The target is a bacterial ribosomal protein L7/L12 C-terminal domain-containing protein.

Target sequence: MMVQEEERYRVIFLGPAAKDFGLVDKLVRNLQIYFRLSAQNVTKMMRLAPITVKNGINLKEAQRYKTVLEEIGAKVKIEPIDGTGAQQEPSNMSEDFSGKGKVRG

Starting nanobody, numbered sequentially along the chain: EVQLVESGGGLVQAGGSLRLFCAASGFTFSSYAMAWLRQAPGKRREWVALIGLSGRTEYADSVKDRFTISRDNAKNTVSLQMNSLKPEDTAIYFCARLEFIEPDLWGQGTQVTVSS

The predicted pose of the binder on its target:
């Protein structure tokens, strides 16, 4: 089948958006609250960044993750997943796509 | 098939070394942070080492300076070099894929036994 539903994305946490200690502390608290992470796991996230926080989701869901994470102070990136996208689609025809074509299989 | 397969475990004397390997297949390996965990008999599974997308690492205090985690994105592998092994390191070692810093896929594990 195949429609654009096959394009998939990942959401990557890049670290805090700002270097201010108050804003970084707020991000650390909010990651614990909104994503139910332990303080130790948030520390690991901060040290290991960049890390993928969600993989294999559509663009709309990826944008939702990005919006929530940015509102709590994170720097975030959305990337398409290549390889399977060699035949992927949802809209269109897509607009532009970095390295991805709309293929229907 | 999405899977992780560990290898390289075995019996070794205290003070010795082993290198574990984990082969990943069926998913975009370079998109995930990876980890080694271990479970000794009768104990909970514990973190040993983690490695992020850019190669930054974190280690449990008990293995710091003795173990080294590394990854090879071209070969879809993560490895754990274990030096100066102690009987307390005896466990089944599991490779794990992480999403949002939590394991979402594990291998079957490989046994490491360190004799005194």
């Amino acid at each position: 089948m195949m429609v654009q539903e096959e394009e998939r994305y990942r959401v990557i946490f890049l670290g805090p958006a700002a270097k201010d200690f108050g804003l970084v502390d707020k991000l650390v608290r909010n990651l614990q609250i909104y994503f139910r992470l332990s303080a130790q796991n948030v520390t690991k996230m901060m040290r290991l960044a960049p890390i993928t926080v969600k993989n294999g989701i559509n663009l709309k869901e990826a944008q939702r993750y990005k919006t929530v994470l940015e509102e709590i102070g994170a720097k975030v990136k959305i990337e398409p997943i290549d390889g399977t996208g060699a035949q992927q689609e949802p809209s269109n025809m897509s607009e532009d796509f970095s390295g991805k074509g709309k293929v229907r299989g | 098939e999405v899977q992780l397969v560990e290898s390289g475990g075995g019996l070794v004397q205290a003070g010795g070394s082993l290198r574990l390997f984990c082969a990943a297949s069926g998913f975009t390996f370079s998109s995930y942070a990876m980890a080694w965990l271990r479970q000794a008999p009768g104990k909970r599974r514990e973190w040993v080492a983690l490695i992020g997308l850019s190669g930054r690492t974190e280690y449990a205090d008990s293995v710091k300076d003795r173990f080294t985690i590394s990854r090879d994105n071209a070969k879809n592998t993560v490895s754990l070099q274990m030096n100066s092994l102690k009987p307390e390191d005896t466990a089944i070692y599991f490779c794990a894929r992480l999403e949002f810093i939590e394991p979402d896929l594990w291998g079957q594990g490989t046994q490491v036994t360190v004799s005194s």

All structures and outcomes here are computed, with each predicted complex scored at its interface and nothing measured.

What happens with G52V, which adds a branched side chain in CDR2 where glycine only grazes the target's L48 and P50?

Result: The variant is inferior by the score, and the starting design remains the template. No reliable binding pose emerges, perhaps because valine needs more room than this spot allows.

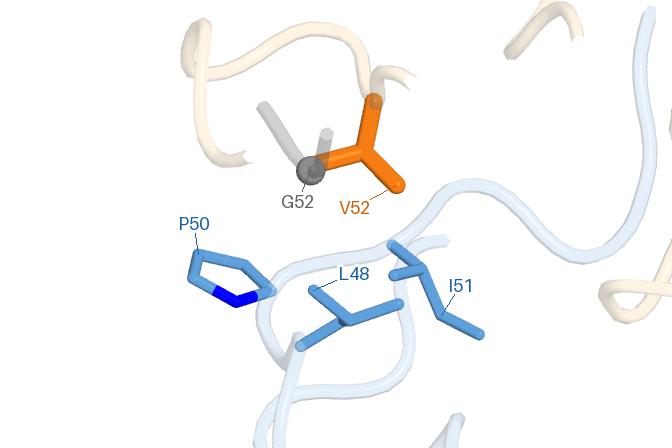
G52V near target L48, P50 and I51, with the old side chain gray, the new one orange and target residues blue. These views use one predicted model apiece and draw its polar contacts as dashes; some don't hold up in repeat predictions, and the text doesn't count them.

What if S54P in CDR2 is paired with F100W in CDR3? S54 rests on target P50, while F100 sits against target F35, L37, M45 and V53 and shares a backbone hydrogen bond with T52.

Result: The pair is far inferior by the score and cannot be placed confidently. Proline may distort its loop, or tryptophan may overfill a hydrophobic pocket, but their effects cannot be separated.

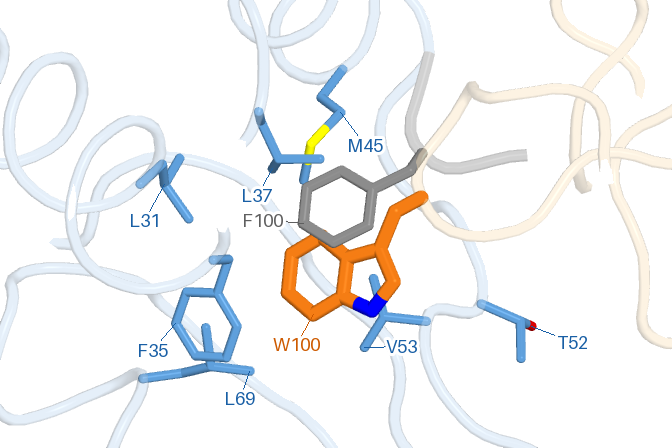
F100W among target F35, L37, M45, T52 and V53.

How does R56G fare, removing a CDR2 arginine that hydrogen-bonds to the backbone of target A49?

Result: By the score it is far inferior, and its docking is uncertain. Losing the hydrogen bond and loosening the loop could both contribute.

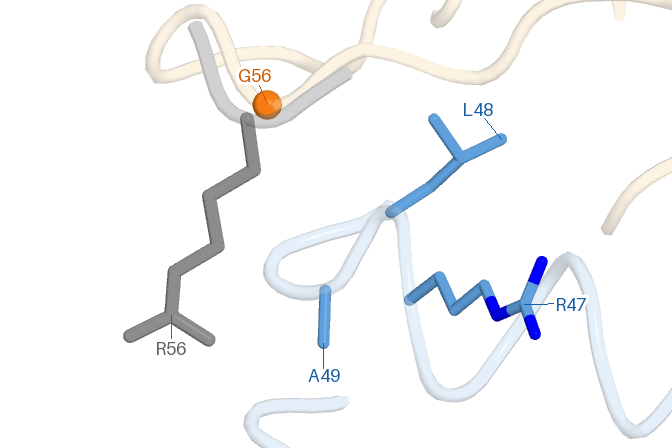
R56G beside target R47, L48 and A49.

E58 in CDR2 forms a salt bridge with target R47. What comes of E58N?

Result: This variant is far inferior to the template, with no dependable pose. The shorter, neutral asparagine probably gives up the salt bridge and offers nothing in exchange.

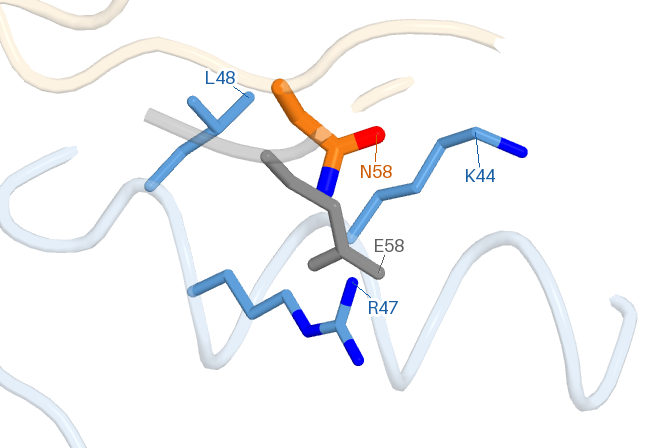
E58N near target K44, R47 and L48.

What does F100L do, putting a smaller hydrophobic residue where the CDR3 ring meets target F35, L37, M45 and V53?

Result: It is inferior by the score, and the prediction settles on no convincing complex. Leucine may fill this pocket less completely than phenylalanine.

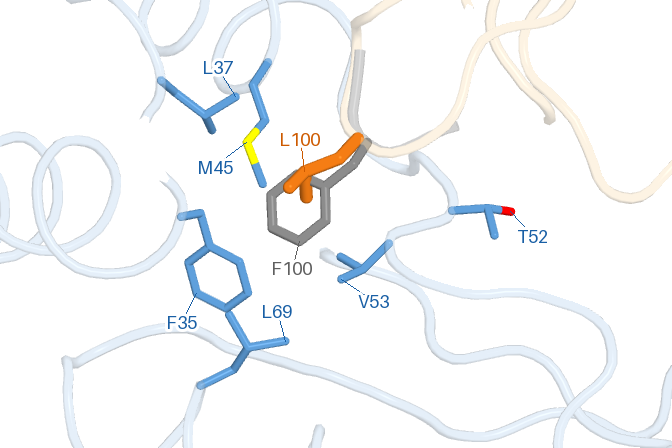
F100L with target F35, L37, M45 and V53 around it.

And E58M, which replaces the CDR2 salt-bridge partner of target R47 with a long, nonpolar side chain?

Result: The variant is superior by the score, so E58M enters the template. M58 lies against target K44 and R47, and in the shifted pose the binder's framework W47 reaches target K44 while its I101 reaches target I51. Lysine and arginine have long hydrocarbon stems, which methionine can plausibly cover in a way that short, polar asparagine cannot.

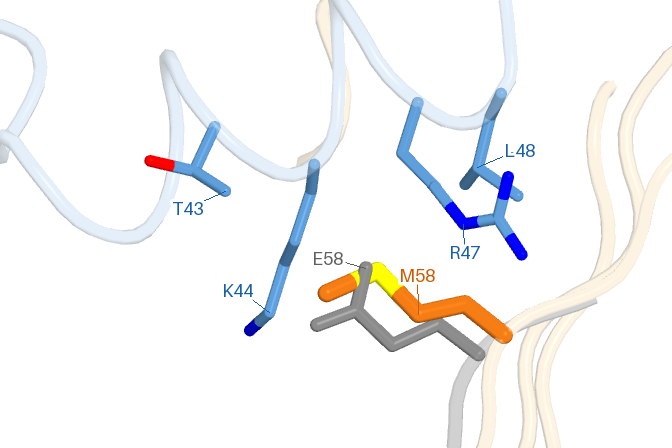
E58M alongside target K44, R47 and L48.

What follows from combining S30N in CDR1 with E99D in CDR3? S30 has no consistent partner, whereas E99 leans on target K54 and hydrogen-bonds to the backbone of N55.

Result: The combination is far inferior by the score. N30 only brushes target R10, and D99 lies on target S91 instead of K54 and N55. As the binder moves, its F100 trades target F35 for I51 and M93, and its Y32 and W47 lose target N55 and K44, respectively. Aspartate may be too short to keep glutamate's contacts, though neither mutation is tested alone.

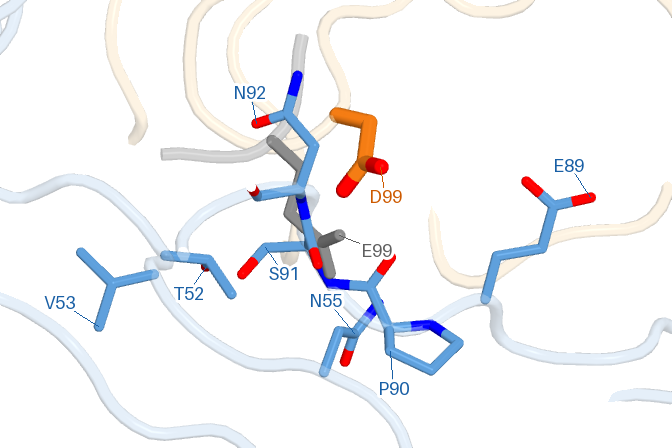
E99D near target V53, N55 and S91.

What about L53Q in CDR2 together with L105W in CDR3? L53 touches target P50 and I51, with a backbone-to-backbone hydrogen bond to P50, and L105 makes no lasting contact.

Result: This variant is far superior by the score, and both mutations join E58M in the template. Q53 rests against target I51 and T52 and hydrogen-bonds to both the backbone and side chain of T52, while W105 meets target R104. Glutamine's amide seems well matched to this target strand, but the gain belongs to the pair.

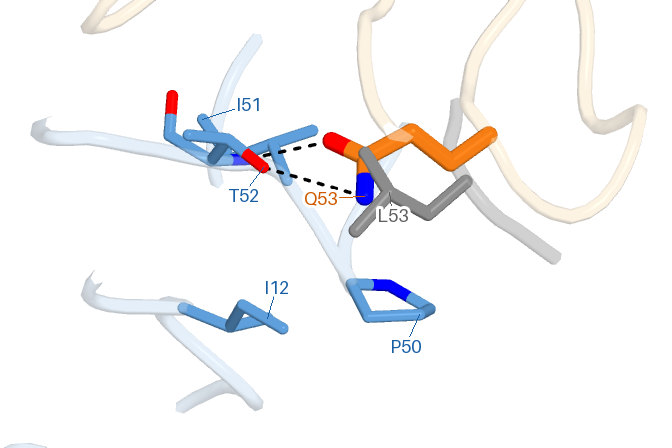
L53Q beside target P50, I51 and T52.

S54 in CDR2 lies against target P50. What is the effect of removing its side chain with S54G?

Result: The score is essentially unchanged, and the template keeps serine. The pose shifts and G54 only skims target P50, suggesting that the serine's contact contributes little.

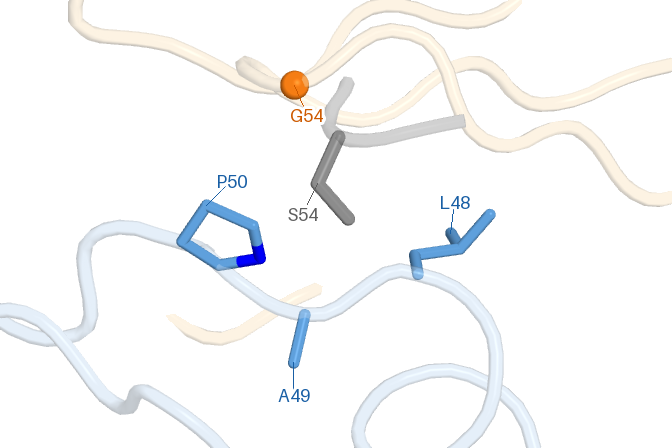
S54G next to target L48, A49 and P50.

How does Q53Y compare, placing an aromatic ring in CDR2 where glutamine touches target I51 and hydrogen-bonds to T52?

Result: Tyrosine is far inferior by the score and yields no trustworthy pose. Its rigid ring probably cannot reproduce the hydrogen-bonding geometry of the amide.

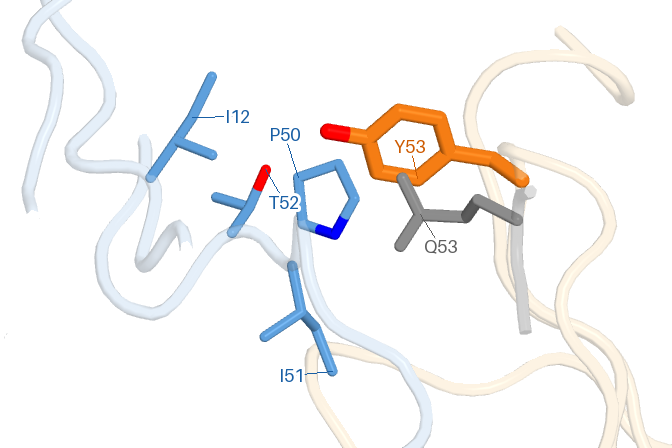
Q53Y near target P50, I51 and T52.

In CDR1, S31 touches target R10 and makes a backbone hydrogen bond to T52. What does S31L bring?

Result: The variant is far inferior to the template. The binder shifts, yet L31 keeps both interactions, so the contacts do not explain the drop.

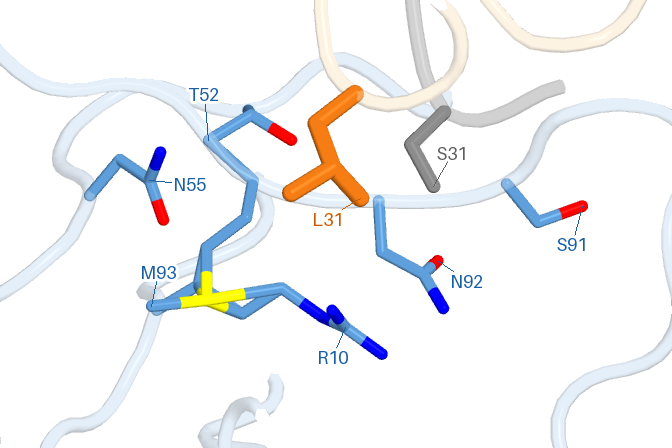
S31L with target R10, T52 and N55.

Suppose F100L is made together with P103L, both in CDR3. F100 occupies the pocket of target F35, L37, M45 and V53, and P103 has no stable contact. Where does the pair land?

Result: It is far inferior by the score, without a credible docked structure. This agrees with the earlier outcome for F100L alone, although replacing proline may also unsettle the loop.

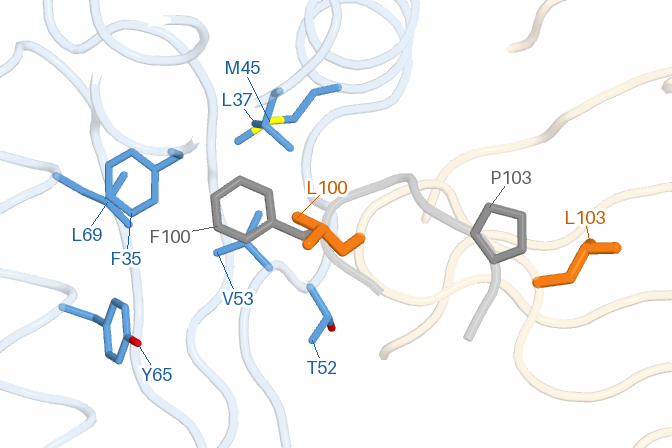
F100L and P103L, shown with target F35, L37, M45 and V53.

I101 in CDR3 sits among target N41, K44, M45 and I51. What happens with I101Y?

Result: By the score the variant is far inferior, and its placement is unreliable. Tyrosine is probably too large for this space between the target's helix and strand.

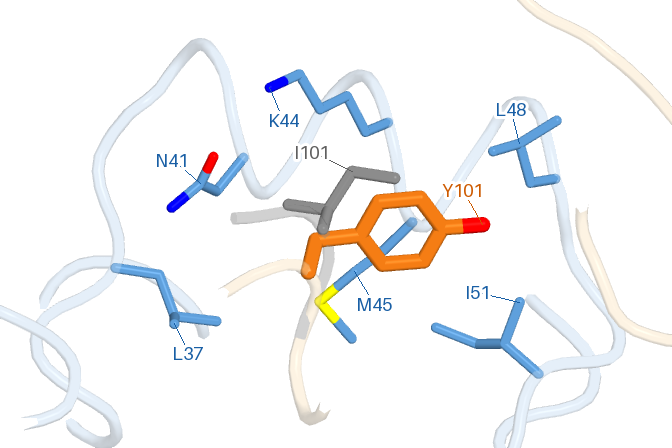
I101Y among target N41, K44, M45 and I51.

What of M58L in CDR2 plus E99Y in CDR3? M58 covers target K44 and R47, and E99 engages target K54 and the backbone of N55.

Result: Together they are far inferior by the score. L58 keeps methionine's partners, but Y99 only grazes target V53, K54 and S94. In the altered pose, binder V2 meets target P90, and binder T28 and Y32 hydrogen-bond to target E89. Meanwhile Y32 leaves target N55, and F100 loses its backbone bond to target T52. The contacts cast more suspicion on E99Y, though its effect is not isolated.

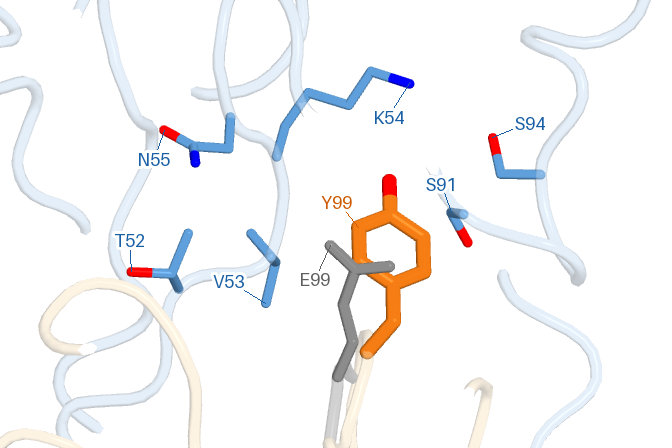
E99Y near target V53, K54, N55 and S94.

How does I101L turn out, changing only the branching of the CDR3 side chain that meets target N41, K44, M45 and I51?

Result: It is far inferior to the template. L101 keeps the helix contacts but loses target I51. The binder shifts, bringing its A33 onto target I51 and its E99 into a salt bridge with target K54, while its S54 leaves target P50. The backbone bond of F100 also moves from target T52 to V53, so isoleucine's shape may help hold CDR3 in register with the strand.

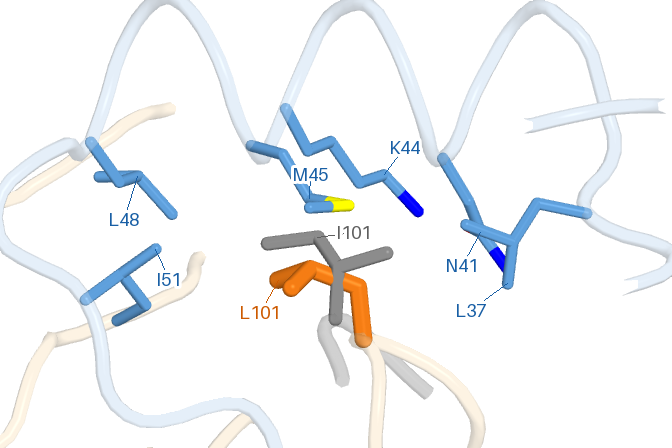
I101L with target N41, K44, M45 and I51.

Y32 in CDR1 rests on target N55. What does Y32L change?

Result: Leucine is superior by the score, and this variant becomes the template. With a shift in pose, L32 touches target T52 as well as N55. The smaller side chain may let CDR1 settle more snugly against the strand.

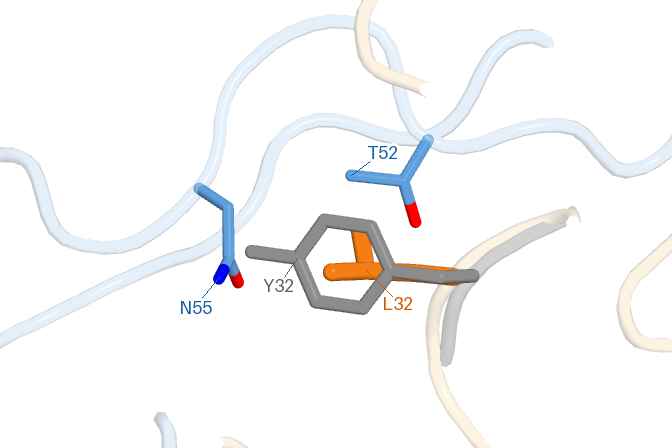
Y32L beside target T52 and N55.

The best design overall carries Y32L, L53Q, E58M and L105W. It is far superior to the starting nanobody by the score, and its interface is predicted with confidence.

Final sequence: EVQLVESGGGLVQAGGSLRLFCAASGFTFSSLAMAWLRQAPGKRREWVALIGQSGRTMYADSVKDRFTISRDNAKNTVSLQMNSLKPEDTAIYFCARLEFIEPDWWGQGTQVTVSS

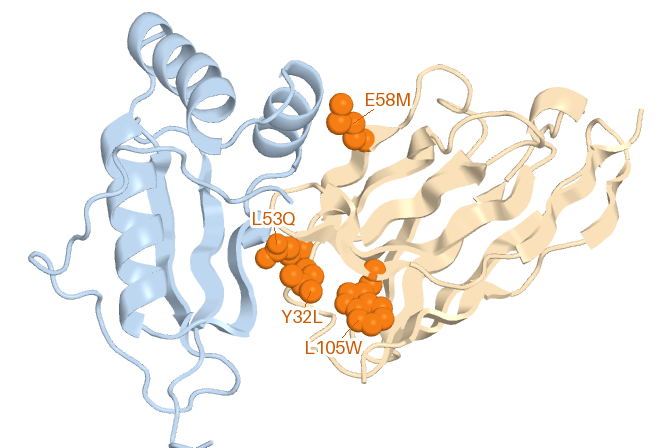
The whole final complex, with the target pale blue, the binder pale orange and the side chains that differ from the start as orange spheres.

What, then, does this target want from a binder? The predictions favor a closely fitted hydrophobic center in CDR3: phenylalanine at 100 against target F35, L37, M45 and V53, and isoleucine at 101 spanning the target's helix and I51. Along the target strand from I51 to N55, they favor serine at binder position 31, leucine at 32, a hydrogen-bonding glutamine at 53 and probably glutamate at 99.

Around the target's helix and the following loop, they favor methionine at binder position 58 across target K44, R47 and L48, arginine at 56 reaching the backbone of target A49, and glycine at 52. Binder position 54 accepts serine or glycine. The role of W105 stays uncertain, since it arrives with Q53 and its contact with target R104 is absent from the final interface.

The predictions argue against bulkier rings at binder positions 53 and 101, leucine at 31, 100 or 101, valine at 52, glycine at 56, and a short amide at 58. At the center of this interface, even a swap between isomers can carry a large predicted cost.